The starting design was an 87-residue helical minibinder that lay against its target, a phage tail assembly chaperone from Sneathia, mainly along its first helix.

Target sequence: MSLKSFFKENNIKVEKVQYLASDRFKDEKGNYIYWILKVLTNQELDVIRDNCTKNIFEKHQPIQKLDSEKFAKEWIVKVIEFPNLYDKELQDNYGVMDPYDLLCEILTSGEMLALKEKINSLHEYDAKQVDDIKN

Starting binder sequence: DEKKEELEDKFFEFQMVYLYFPAKGDKEDYKELKEIFIELFGNDDFTEEELEELLDEALEEMEGKSKEEQLKIFKKFLKELEKEYLN

Co-folded model of the target and the binder:
Amino acid sequence: MSLKSFFKENNIKVEKVQYLASDRFKDEKGNYIYWILKVLTNQELDVIRDNCTKNIFEKHQPIQKLDSEKFAKEWIVKVIEFPNLYDKELQDNYGVMDPYDLLCEILTSGEMLALKEKINSLHEYDAKQVDDIKN
Amino acid sequence: DEKKEELEDKFFEFQMVYLYFPAKGDKEDYKELKEIFIELFGNDDFTEEELEELLDEALEEMEGKSKEEQLKIFKKFLKELEKEYLN
């Protein structure tokens, strides 16, 4: 069997999903605006972990410690491909300078909870897929 | 109330950390996960030793299970923990 089967064009990537995070925003025609969420790869999550890791001393030894709050916030922001939370005009409109702060301004607390649950569900899919393969 | 909302945020944060640090049943693989758990949920109601014991019991139940079964055990553990914190 040729290794060409593993070429990137034959790799079925985890799909992006459309999700209605809020029904309070409508386009010019009055249609609901669906958000686009992506499932992060382990490599993308490793990058976030590296950005959120501090070097500290515990019991007189240097150790690396994950800032789990920052990790969760960066994960959430990176999942959201649309709307673009880094858009400067949008951030300026809400008076924020950070994509996670923008997200918190756009969504109500109930909408944010539902989004967080959706993000977890999307990443749980990868775990279930591995288990299903063994059948 | 605000206490419940803060607690729910901590549970969500810990769920994301768990999904990143897959449970393999090896206690050395869980060291960082346990440290994060204790940091998030430490308070006057539970000592660090009590929190570690609670998580260790859940991890022991997960040992040898499929990833899907481990996730179910983990979610049950968090739901039971939430009830204890809200008492």

All structures and binding outcomes described here were computed, and none was measured.

On that first helix, the binder's Phe12 and Met16 covered a largely hydrophobic target surface around Ala72, Trp75 and Ile76. Binder Tyr20 sat among the target's Leu45, Arg49, Phe71 and Trp75 and hydrogen-bonded to its Asp46. Salt bridges lined the rim, joining binder Asp9, Glu32, Glu39 and Lys75 to target Lys116, Arg49, Lys65 and Glu124, respectively. Each variant was built on and compared with the reference, the best design up to that point, and all changes were in the binder.

F12T+L19Q+E68N was evaluated for its effect on binding, and the prediction was strongly unfavorable. Phe12 had spanned the target's Ile76, Lys116 and Asn120, whereas the small threonine no longer reached Ile76. Gln19 kept target Glu124 but lost Asn120, and position 68 stayed marginal. Replacing two hydrophobic side chains with polar ones probably left the surface poorly covered.

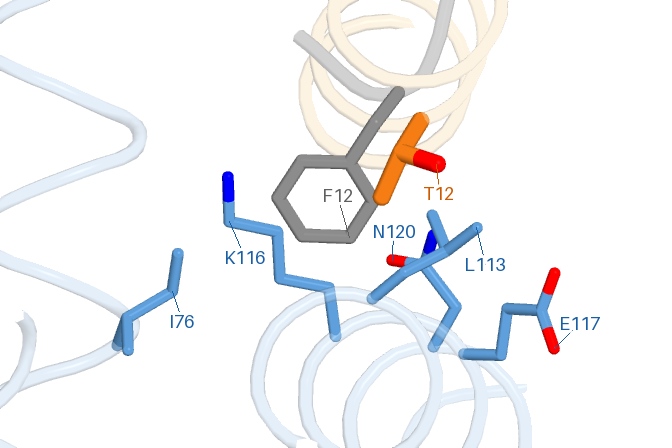
F12T beside target Ile76, Lys116 and Asn120, with the old side chain gray, the new one orange and target residues blue. These views use one predicted model apiece and draw its polar contacts as dashes; the discussion ignores those that don't recur across predictions.

The modelled grip of the Y20F+E68K variant loosened. Phenylalanine lacks tyrosine's hydroxyl, so the hydrogen bond to target Asp46 disappeared, and the ring also lost contact with Trp75. Position 68 only grazed the target before and after, making the tyrosine the likelier source of the loss.

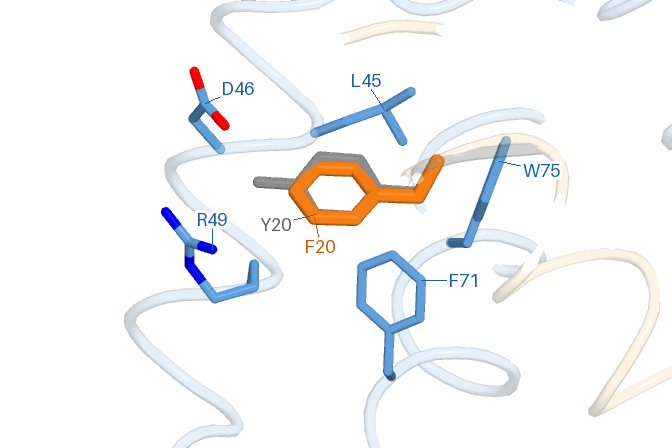
Y20F among target Leu45, Asp46, Arg49, Phe71 and Trp75.

With E8W+E13L+E32M, predicted affinity stayed near that of the reference. Leu13 extended its predecessor's contact with target Glu69 to Ser68 and Ala72, while Trp8 hardly engaged. Met32 gave up the salt bridge to target Arg49, but binder Asp29 took it over, which may have cushioned the change.

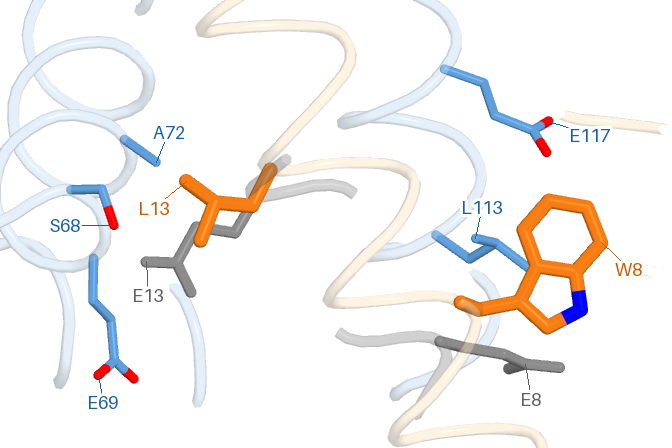
E13L and E8W with target Ser68, Glu69, Ala72, Leu113 and Glu117.

With E8K+V17A+K75R installed, the design was expected to be an equivalent binder. Positions 8 and 17 went from glancing contact to no lasting contact. Arg75 preserved the salt bridge to target Glu124, suggesting that either positive side chain could serve there.

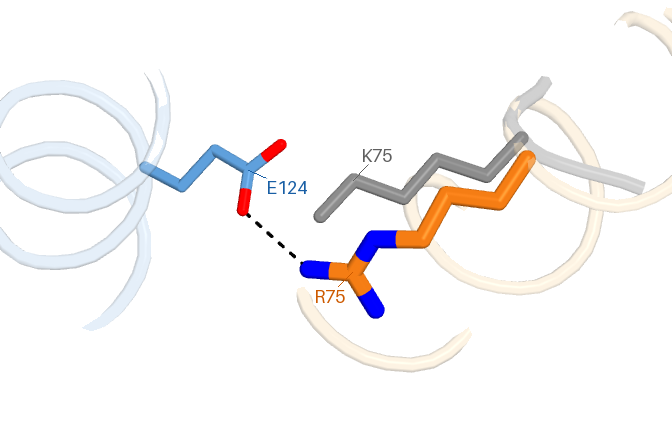
K75R next to target Glu124.

M16I+L19H+L71N was predicted to weaken binding. The branched Ile16 traded target Ile76 for Phe71, and His19 lost Asn120. Asn71 added a hydrogen bond to the backbone of target Glu124, but this apparently did not offset the altered packing along the first helix.

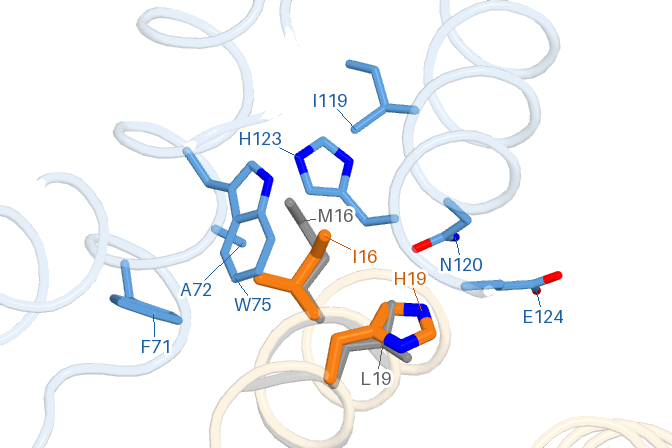
M16I and L19H near target Phe71, Ala72, Trp75, Asn120 and Glu124.

For F12R+M16E+F21L, the computed call was strongly unfavorable. The binder could not be placed reliably, so its new contacts were unknown. Charged groups had replaced Phe12 and Met16, which both lay against target Ile76, and the cost of burying charge on a hydrophobic surface was a plausible cause.

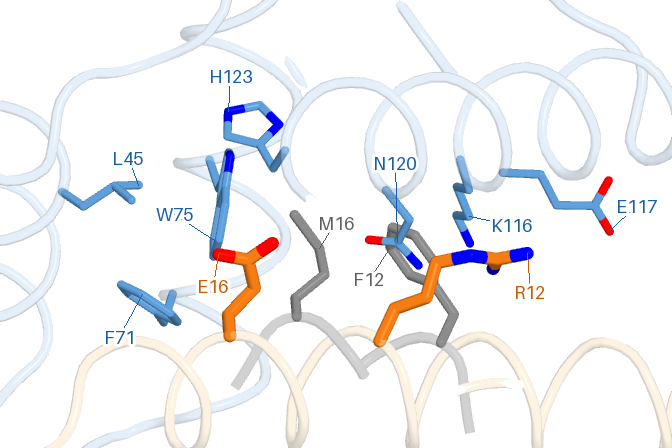
M16E and F12R laid onto the earlier design's pose, near target Trp75, Lys116, Glu117 and Asn120.

The grip of L7V+A23R+L40I tightened in the model, and this variant became the reference. The contacts did not explain why. Positions 7 and 23 made no lasting contact before or after, Ile40 skimmed target Ser68 as leucine had, and binder Phe21 and Glu32 both lost target Arg49.

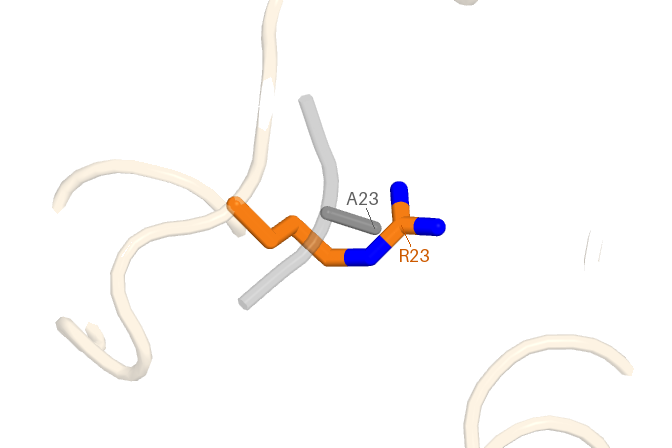
A23R, with no target residue close enough to be drawn.

With M16L+L55F+L71Q, predicted affinity fell below the reference. Leu16 held the target's Ala72 and Trp75 but fell short of Ile76, and Gln71 only brushed Glu124, where leucine had rested. Phe55 lay away from the interface, so any effect it had was presumably indirect.

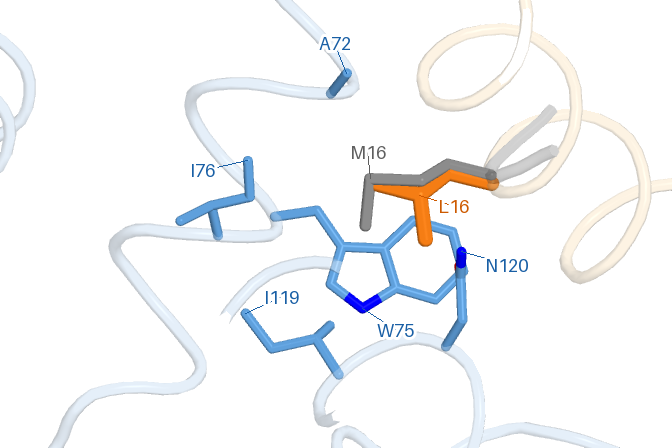
M16L facing target Ala72, Trp75 and Ile76.

Carrying K4R+M16L+E48K, the design was modelled as an equivalent binder. Leu16 again gave up target Ile76, and neither charged replacement engaged the target. Leucine therefore seemed tolerable at 16, which pointed to its companions in the previous variant as the source of that decline.

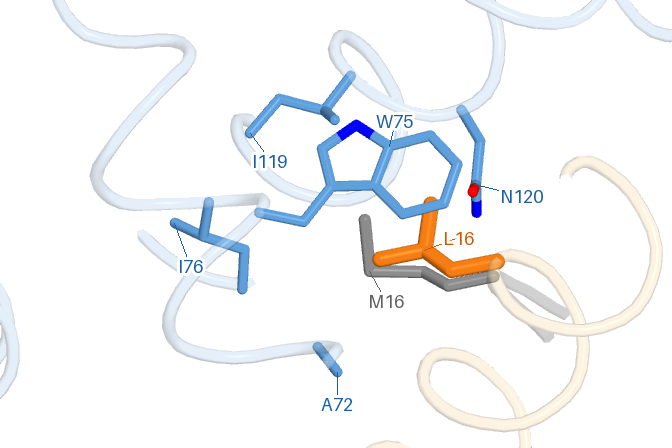
M16L with target Ala72, Trp75, Ile76, Ile119 and Asn120.

The prediction for E13M+Y18F+E39D was weaker binding. In the current reference, Glu13 hydrogen-bonded to target Ser68 and the backbone of Glu69, and methionine kept neither bond. Asp39 still paired with target Lys65 and position 18 stayed off the target, so the lost bonds were the most visible cost.

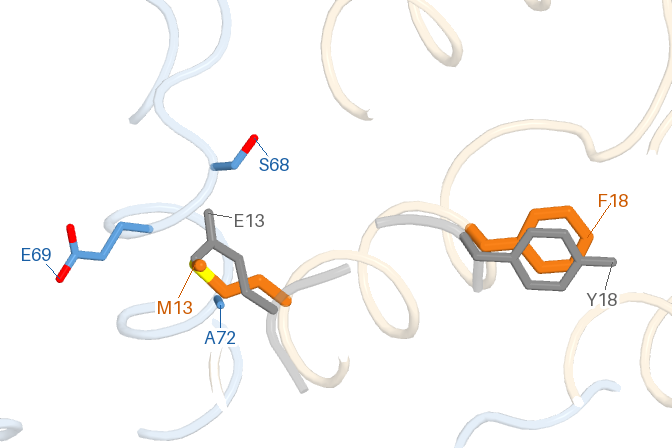
E13M and Y18F, shown with target Ser68, Glu69 and Ala72.

Y18F+P22N+L71Q drew a favorable prediction and became the reference. Gln71 kept leucine's contact with target Glu124 and added a hydrogen bond to the backbone of Tyr125, a loop site suited to an amide. Positions 18 and 22 had no lasting target contact, though removing proline may have relaxed the first helix. Both Y18F and L71Q had appeared in weaker-ranked variants, so their value seemed to depend on context.

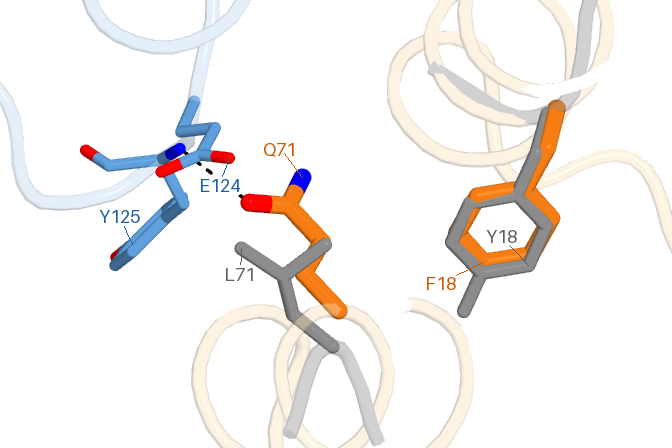
L71Q and Y18F near target Glu124 and Tyr125.

With M16L+I36T, the modelled grip tightened, and both changes were carried forward. Leu16 once more lost target Ile76, and Thr36 largely withdrew from Leu66. Meanwhile, binder Leu19 moved from target Asn120 toward His123 and Tyr125, forming a backbone hydrogen bond with the latter. The gain may have come from this reseating against the loop, although neither change was tested alone.

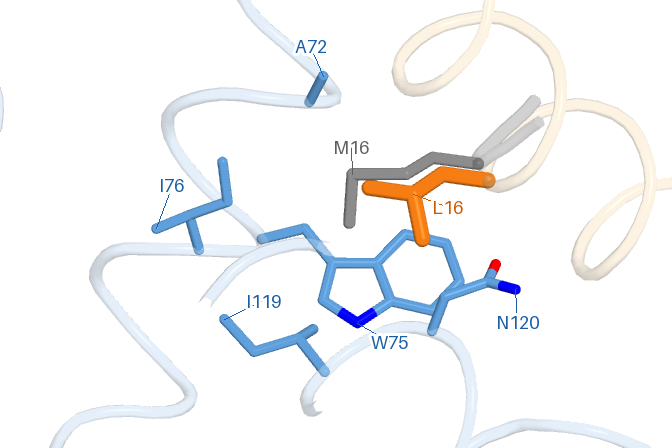
M16L alongside target Ala72, Trp75, Ile76 and Asn120.

E5D+I40K+E68A retained about the same predicted affinity. Lys40 gained a hydrogen bond to target Ser68, while binder Glu13 lost its bonds there and sat near the like-charged Glu69. Ala68 gave up target Asp126, and Asp5 was out of reach. The gains and losses appeared to cancel.

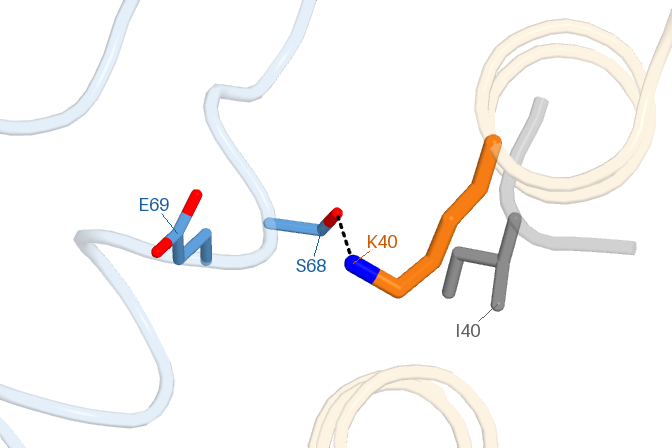
I40K beside target Ser68 and Glu69.

With L16F+F21L in place, the design was expected to bind about equally well. The larger Phe16 kept target Ala72 and Trp75 and also reached Ile76, Ile119 and Asn120. However, binder Phe12 shifted off Ile76 and Leu21 lost target Leu66, so the extra coverage may simply have replaced what was given up.

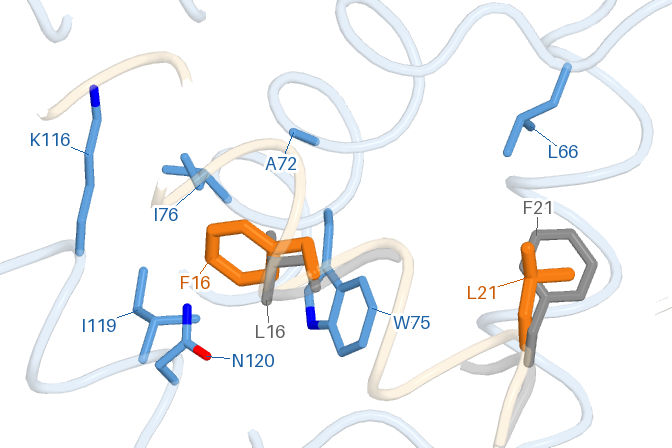
L16F and F21L with target Leu66, Ala72, Trp75, Ile76 and Ile119.

L16Y+F18L+K75G was predicted to weaken binding sharply. Tyr16 filled much the same space as phenylalanine had, with a hydrogen bond to the backbone of target Lys116, and Leu18 lost a faint contact with target Tyr125. Gly75 removed the salt bridge to target Glu124 and may have destabilized the fourth helix. That change was a leading suspect, though burying the tyrosine's hydroxyl could also have been costly.

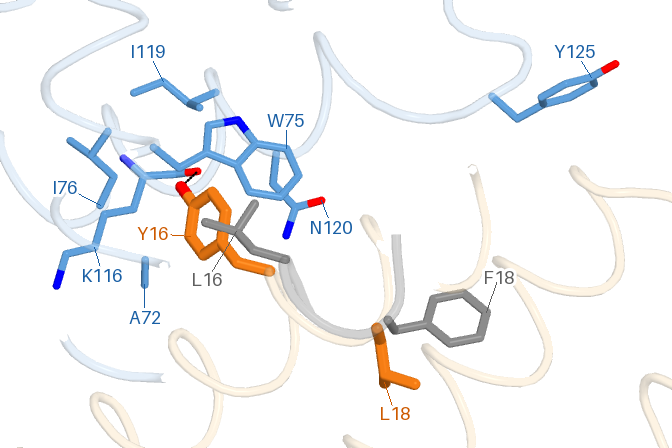
L16Y and F18L with target Trp75, Ile76, Lys116, Ile119 and Tyr125.

The computed verdict on Y20H+R23S+E68K was strongly unfavorable. His20 kept the hydrogen bond to target Asp46, but its smaller ring lost Arg49. Arg23 by now bonded to target Asn42 and lay against Tyr125; serine kept only Asn42, and binder Leu19 lost Tyr125 too. A new salt bridge from Lys68 to target Asp126 did not rescue the variant.

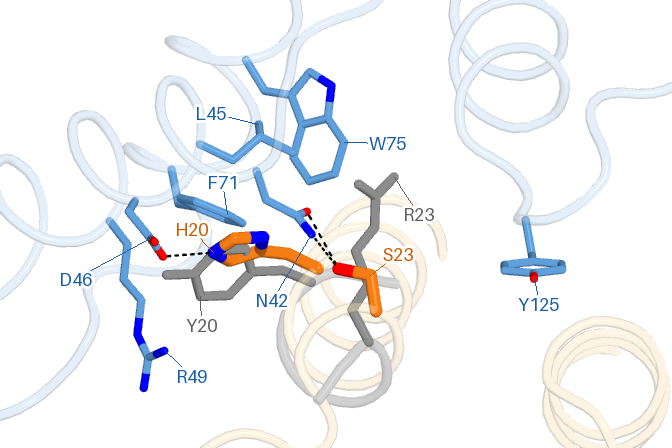
Y20H and R23S among target Asn42, Asp46, Arg49, Trp75 and Tyr125.

The predicted grip of D9E+F12L+Y20R loosened drastically, and no dependable bound arrangement emerged. Both Phe12 and Tyr20 had lost their rings, and arginine brought a positive charge to a site bordered by target Arg49. These seemed likelier causes than lengthening the acid at position 9.

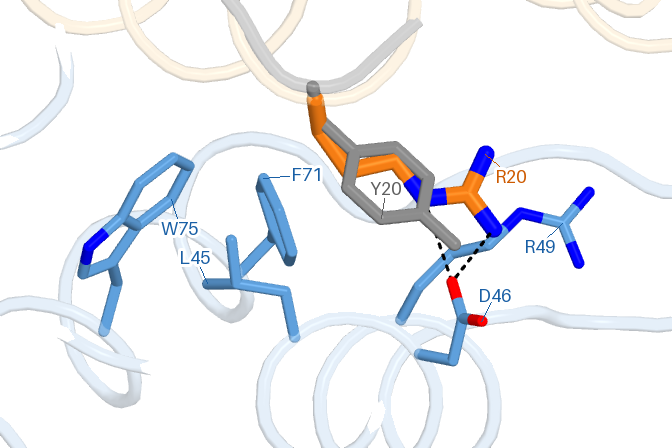
Y20R with target Leu45, Asp46, Arg49, Phe71 and Trp75.

With D9N+F21L, predicted affinity diminished. Asn9 reduced the salt bridge with target Lys116 to a neutral hydrogen bond, and Leu21 again lost target Leu66. Since F21L had been tolerated alongside L16F, the missing charge was the likelier cause, unless Phe16 had masked a cost.

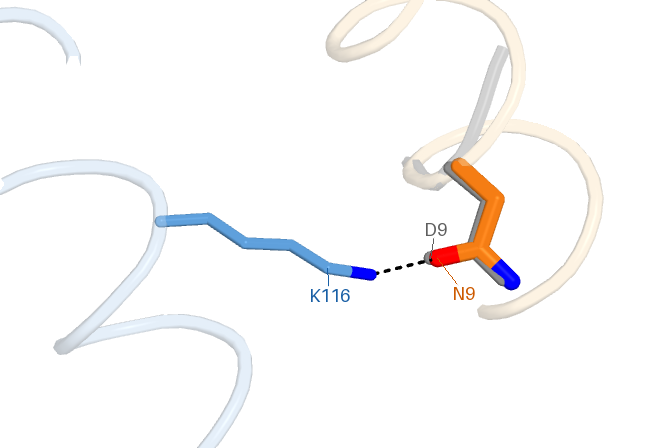
D9N next to target Lys116.

With R23V+E68D installed, the design was predicted to be a far inferior binder. The short Val23 lost arginine's hold on target Asn42 and Tyr125, and binder Leu19 and Asn22 also let go of Tyr125. Asp68 sat close to the target's Asp126, probably adding repulsion. As with serine, shortening position 23 coincided with release of the loop.

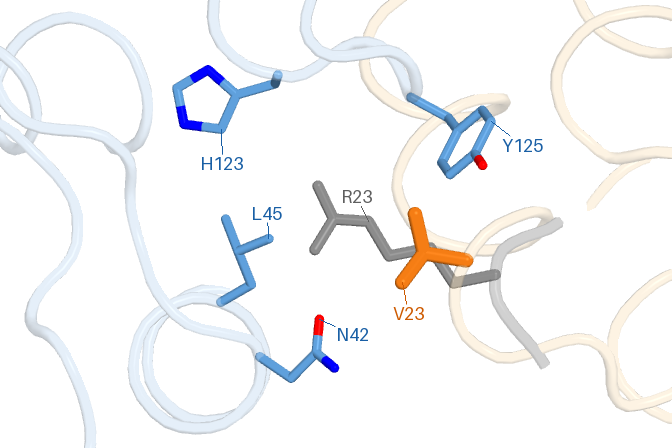
R23V near target Asn42, Leu45, His123 and Tyr125.

The best design overall combined L7V+A23R+L40I, Y18F+P22N+L71Q and M16L+I36T. It was predicted to bind far better than the start, with a confidently modelled interface.

Final binder sequence: DEKKEEVEDKFFEFQLVFLYFNRKGDKEDYKELKETFIEIFGNDDFTEEELEELLDEALEEMEGKSKEEQQKIFKKFLKELEKEYLN

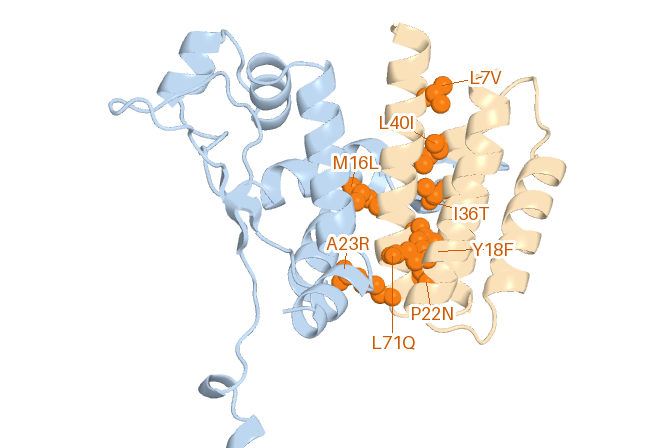
The final complex, with the target pale blue, the binder pale orange and side chains that differ from the start as orange spheres.

For this target, the predictions favored a first helix with Phe12 over target Ile76 and Lys116, a hydrophobic residue such as leucine or phenylalanine at 16 against Ala72 and Trp75, and Tyr20 supplying both a large ring and a hydrogen bond to Asp46. They also favored holding the target's Glu124–Tyr125 loop with binder Leu19, a long Arg23 and the amides of Asn22 and Gln71. At the rim, they favored an acid at binder position 9 for target Lys116 and lysine or arginine at 75 for Glu124, while positions 8 and 32 appeared forgiving.

Because changes came in groups, these preferences remained inferences. On that basis, the predictions argued against small or charged residues at binder position 12, charge at 16, replacing Tyr20, shortening Arg23, polar substitutes for Leu19 and glycine at 75.